# Tuning a minibinder against a rhodanese domain-containing protein

The surface this binder covers on its target, a rhodanese domain-containing protein, is a patch of loops and neighboring helix residues. It offers prolines, aromatic rings and a methionine to pack against, along with two positively charged arginines.

Target sequence: MLPLITRDELRDGLETGTLVAVDTMPTAYYEKEHLPGAVNIPGFPYEQAAGSTDRHAPVVLPDRSADIVVYCANAPCRNSEFVGARLIELGYPNVRKYREGIEDWVAAGLPTVAAP

Starting minibinder, 63 residues: QSFEEKLAEMERRYLAARRLIRREYESPEEAEAEADNYLRFLVFEYFSDPEEFEEAYEFLRRQ

The binder makes most of its contacts through helix 2, with help from helix 1 and the loop between them. Each step mutates the working design, meaning the best variant so far, and is compared with it. All structures and binding effects here are computed, not measured.

## Step 1: F41→R + L42→A

What happens when arginine and alanine replace two hydrophobic residues in helix 2?

Result: Computed binding goes down sharply. Binder F41 nestles among target M25, P26, Y29, F44 and C77, while L42 only grazes target F44. The variant has no reliable pose. Burying a charge in this nonpolar patch is a likely cause, though L42→A may contribute.

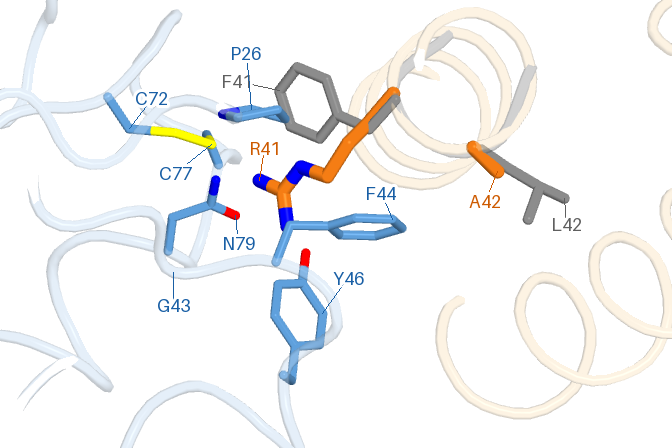
F41→R + L42→A laid onto the earlier pose near target P26, F44 and C77, with old side chains gray, new ones orange and target residues blue. Throughout, dashed lines are the polar contacts of just the one model drawn; the description keeps to bonds found in a majority of the models.

## Step 2: E30→T + N37→Y

How do threonine and tyrosine fare at two polar contacts on helix 2?

Result: Computed binding drops steeply, and the binder cannot be placed with confidence. Threonine lacks the charge for E30's salt bridge to target R99, and tyrosine may be too large where N37 hydrogen-bonds to target N74.

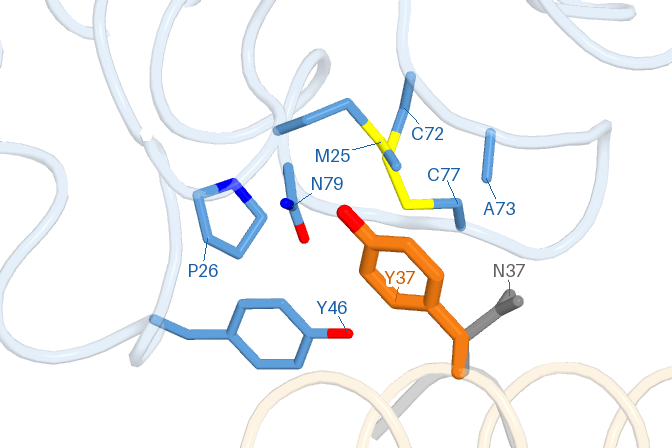
N37→Y overlaid on the earlier pose, near target M25, A73, C77 and N79.

## Step 3: R40→V + F41→I

What do two branched, nonpolar side chains do in helix 2?

Result: Computed binding stays about level, but the binder sits differently. V40 packs against target P26, F44 and P45. I41 moves to target A28 and Y29, taking over R40's backbone hydrogen bond to Y29. The new packing may offset the lost ring. The starting sequence remains the working design.

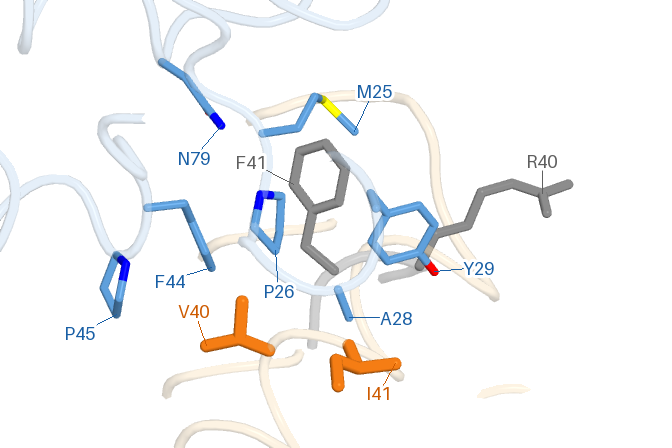
R40→V + F41→I with target P26, A28, Y29, F44 and P45.

## Step 4: E30→D + A33→I

Does helix 2 respond to a shorter acid and a larger hydrophobe?

Result: Computed binding goes up, and both mutations enter the working design. Binder D30 rests against target P76, giving up the salt bridge to R99. I33 touches the same proline that alanine did. Fuller coverage of that nonpolar ring could explain the gain, but neither mutation is tested alone.

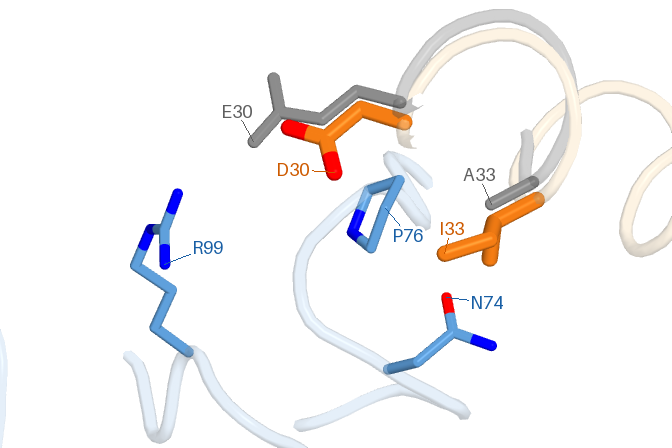
E30→D + A33→I beside target N74, P76 and R99.

## Step 5: I33→W + E34→I

What if position 33 grows to tryptophan and its acidic neighbor turns nonpolar?

Result: There is a large fall in computed binding, with no dependable pose. Binder I33 and E34 both lie against target P76, and E34 hydrogen-bonds to target Y46. Isoleucine's side chain cannot make that bond, and tryptophan may crowd the proline.

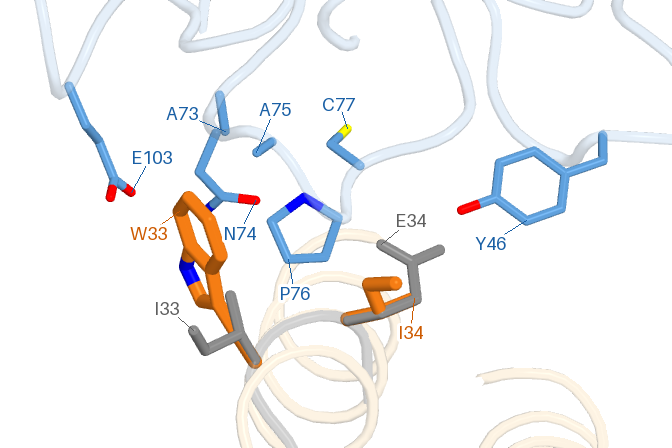
I33→W + E34→I placed on the earlier pose, near target Y46, N74 and P76.

## Step 6: F41→M + V43→I

How does a flexible methionine compare with the ring, alongside a larger residue at 43?

Result: Computed binding rises, so both mutations carry forward. Binder M41 keeps target M25, P26 and F44, loses Y29 and C77, and adds N79. Elsewhere, binder E34 now reaches target R78, and binder Y38 meets target Y46. Methionine may let helix 2 settle more closely. Position 43 has no lasting target contact before or after, though it could act indirectly.

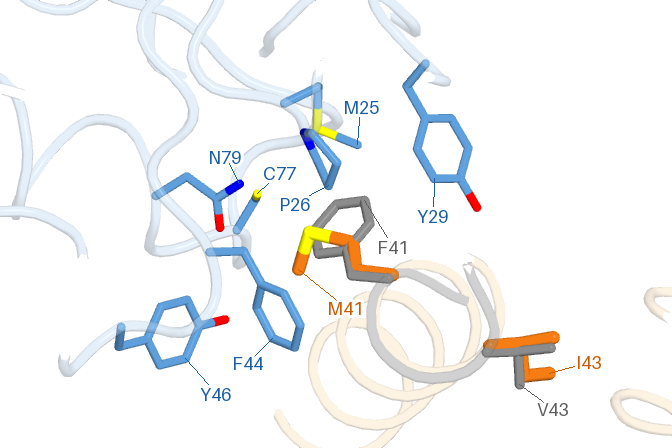
F41→M + V43→I with target M25, P26, F44 and N79.

## Step 7: E24→T + F53→D

What follows from removing an acid in helix 1 and adding one in helix 3?

Result: Computed binding goes down a long way. The salt bridge from binder E24 to target R78 disappears, as does E34's packing on that arginine, although M41 gains target Y29. Binder F53 only brushes Y29, and D53 makes no steady contact. The lost charge pair is a plausible cause, but aspartate might also unsettle the binder's fold.

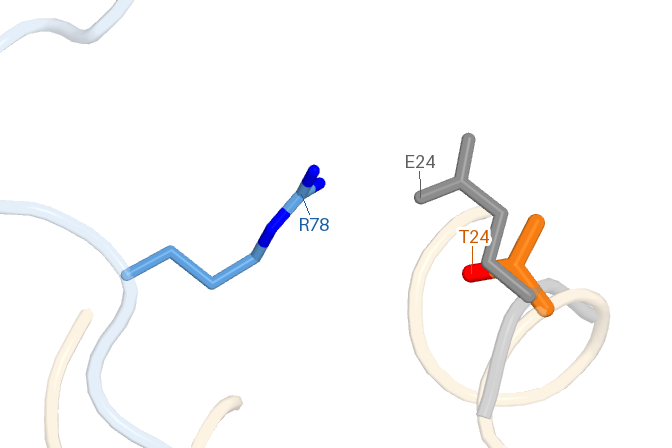
E24→T beside target R78.

## Step 8: Y25→W + I33→Q

What comes of a larger ring in the binder's loop and an amide at 33?

Result: Computed binding is essentially unchanged, and neither mutation is kept. Like Y25, W25 hydrogen-bonds to the backbone of target P76 and packs against R78, but it trades packing on P76 for Y46. Q33 still touches P76. Binder L20 and I21 also reach target Y46, and E34 bonds to the backbone of target C77, while E24 and E34 both lose target R78. Gains and losses seem to cancel.

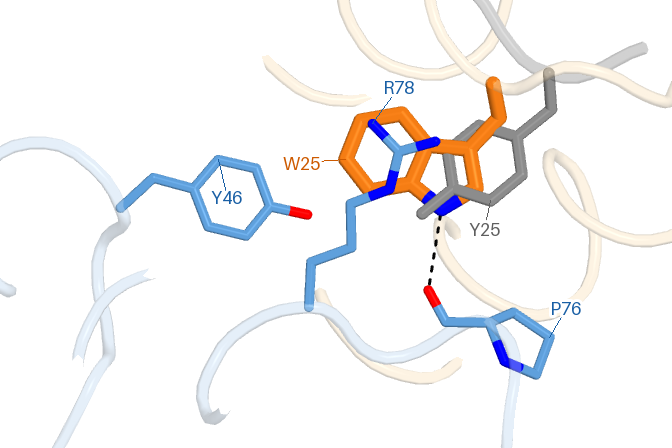
Y25→W with target Y46, P76 and R78.

## Step 9: M41→N + F44→Q

How do two amides fare in place of hydrophobic residues on helix 2?

Result: Computed binding falls heavily. Binder N41 retains target P26 and F44 but loses M25 and N79, and binder Q44 retains target Y29 but loses A28. The contacts E34 and Y38 gained in step 6 vanish too. A short, polar residue at 41 probably fills its nonpolar site poorly.

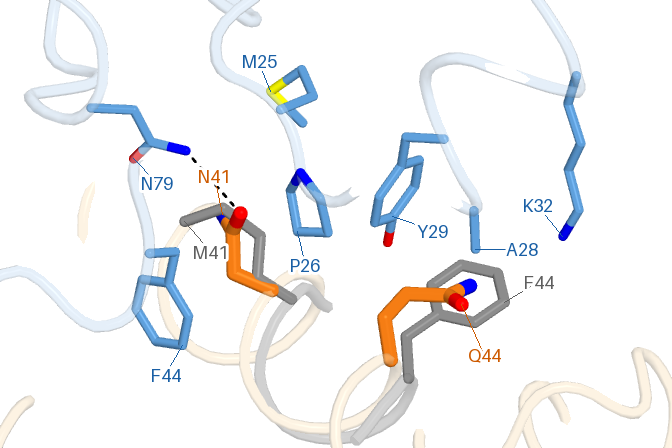
Binder M41→N + F44→Q near target M25, P26, A28, Y29 and F44.

## Step 10: I33→L + M41→Y

What if leucine takes position 33 and a ring returns to 41?

Result: Computed binding goes down markedly. Binder L33 touches target N74 as well as P76, and Y41 reaches the same residues as the original phenylalanine. Position 41 loses target N79 and E34 loses target R78, but the contacts do not readily explain so large a drop.

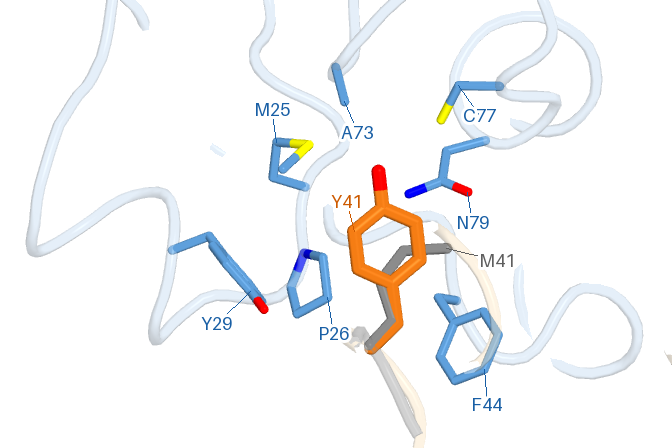
M41→Y among target M25, P26, Y29, F44 and C77.

## Step 11: D30→E + F44→N

What does restoring glutamate at 30 do, paired with asparagine at 44?

Result: Computed binding goes up, and the working design takes both mutations. The longer E30 recovers the salt bridge to target R99 while still packing on P76. Binder N44 keeps target Y29 but loses A28, and M41 now touches Y29 too. The charge pair is an appealing explanation, though its effect is not isolated.

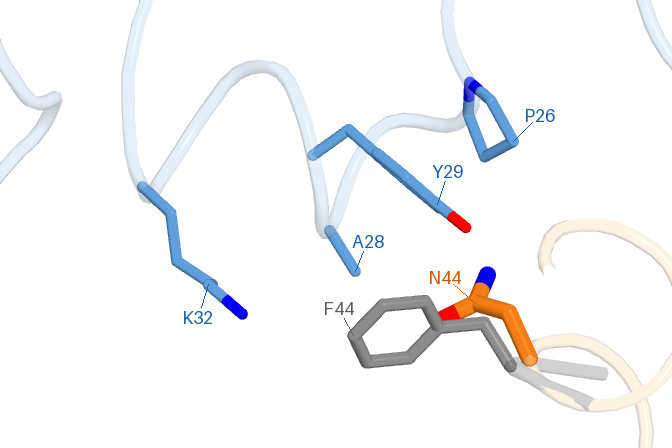
Binder F44→N near target P26, A28, Y29 and K32.

## Step 12: Y25→Q + R40→E

How does the binder respond to an amide in its loop and a charge reversal in helix 2?

Result: Computed binding plunges, and no trustworthy pose emerges. Binder Y25 lies against target P76 and R78, a broad contact that glutamine may not match. R40 bonds to target Y29 through its backbone, which glutamate could also do, so the reversal's role is less clear.

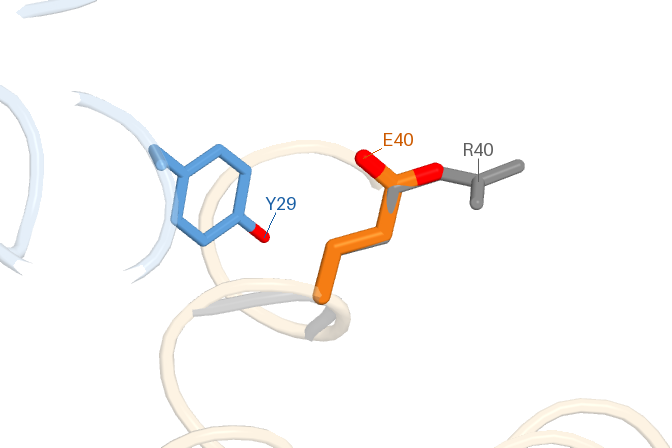
R40→E superimposed on the earlier pose, beside target Y29.

## Step 13: E34→W + M41→Q

What happens with a large ring at 34 and glutamine at 41?

Result: Computed binding ends up far lower, with the pose uncertain. Tryptophan removes the carboxylate that bonds to target Y46 and sits by R78. Glutamine is close to methionine in length, but brings a polar tip to the site around target M25, P26 and F44. Either could be costly.

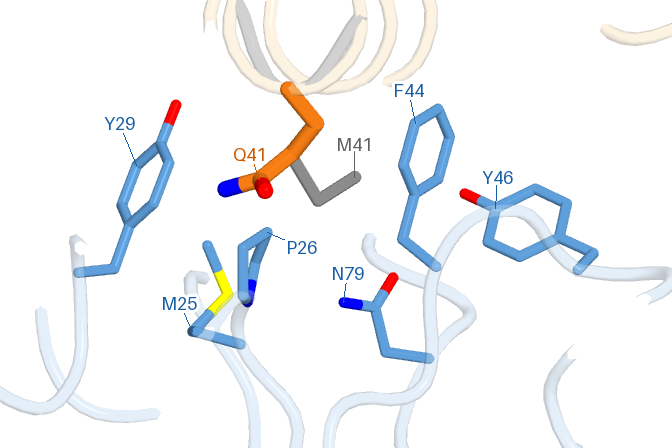
M41→Q laid onto the earlier pose, among target M25, P26, Y29 and F44.

## Step 14: E34→H + Y38→A

How do histidine and alanine do at two positions facing target Y46?

Result: Computed binding goes down steeply, leaving no convincing pose. Binder E34 hydrogen-bonds to that tyrosine, while Y38 packs against both it and target F44. Histidine lacks the negative charge and alanine lacks the ring, so both contacts may suffer.

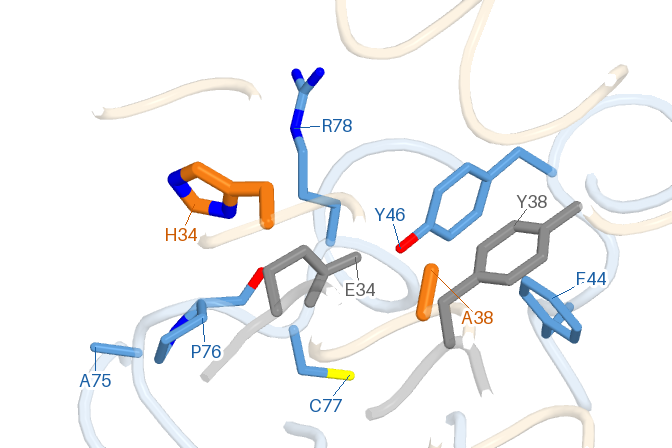
E34→H + Y38→A overlaid on the earlier pose, near target F44, Y46, P76 and R78.

## Step 15: L20→E + N44→A

What is the effect of adding an acid to helix 1 and trimming position 44?

Result: Computed binding holds about steady, and the working design stays as it is. Neither residue at binder position 20 makes a lasting target contact. A44 still touches target Y29, although M41 no longer does. The amide at 44 appears dispensable.

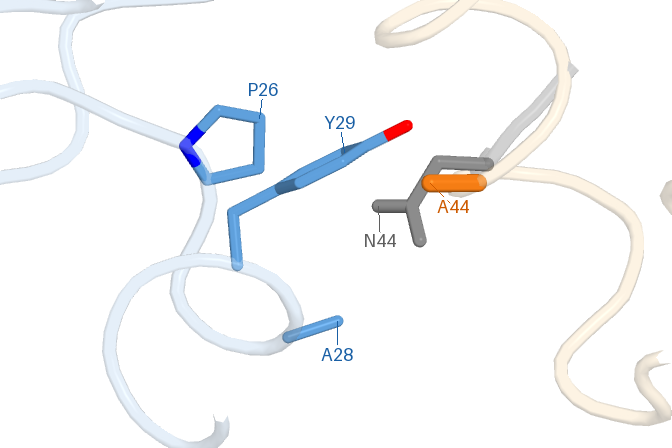
N44→A beside target P26, A28 and Y29.

## Step 16: E34→W + E45→Y

What if two glutamates on helix 2 become aromatic?

Result: Computed binding drops by a wide margin, and the binder has no reliable placement. In the working design, E45 packs against target F44 and P45, and E34 sits among target Y46, P76 and R78. Every variant lacking E34 fares this badly, which points to that position without clearing E45→Y.

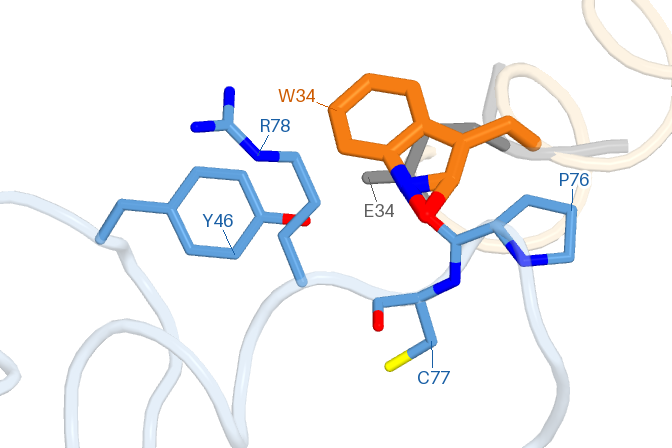
E34→W placed on the earlier pose, near target Y46, P76, C77 and R78.

## The final design: A33→I + F41→M + V43→I + F44→N

The best of the series is the working design from step 11. Its computed binding is far above the start's, and its interface is predicted with confidence.

Final sequence: QSFEEKLAEMERRYLAARRLIRREYESPEEAEIEADNYLRMLINEYFSDPEEFEEAYEFLRRQ

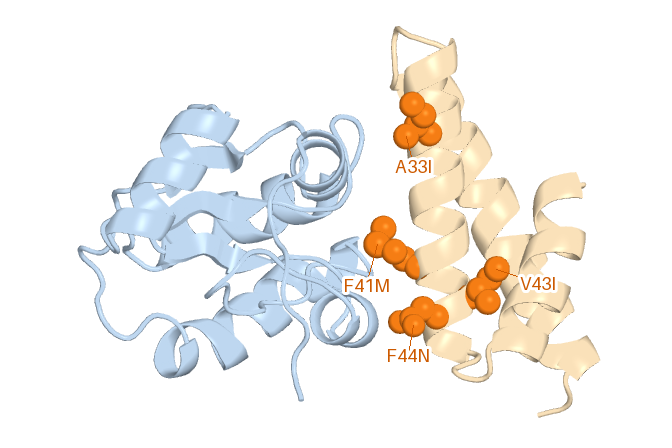
The final complex, with the target pale blue, the binder pale orange and side chains that differ from the start as orange spheres.

## What this target wants from a binder

Because the mutations come in pairs, preferences at single positions are inferences. The predictions favor a nonpolar side chain at binder position 41, against target M25, P26 and F44. Methionine features in the best designs, phenylalanine is workable, and isoleucine is tolerated in a different pose. Variants with arginine, asparagine, glutamine or tyrosine there all fare much worse.

Around target P76, the predictions favor an aromatic ring at binder position 25 and a medium-sized residue such as isoleucine at 33. Binder glutamates supply the polar partners: E24 for target R78, E30 for R99 and, most consistently, E34 for Y46. The best design also keeps the amide of N37 on target N74 and the ring of Y38 on target F44 and Y46, while binder position 44 can be small.

The changes to avoid, by these predictions, are replacing E34, putting a polar group at 41, and stripping the rings from 25 or 38.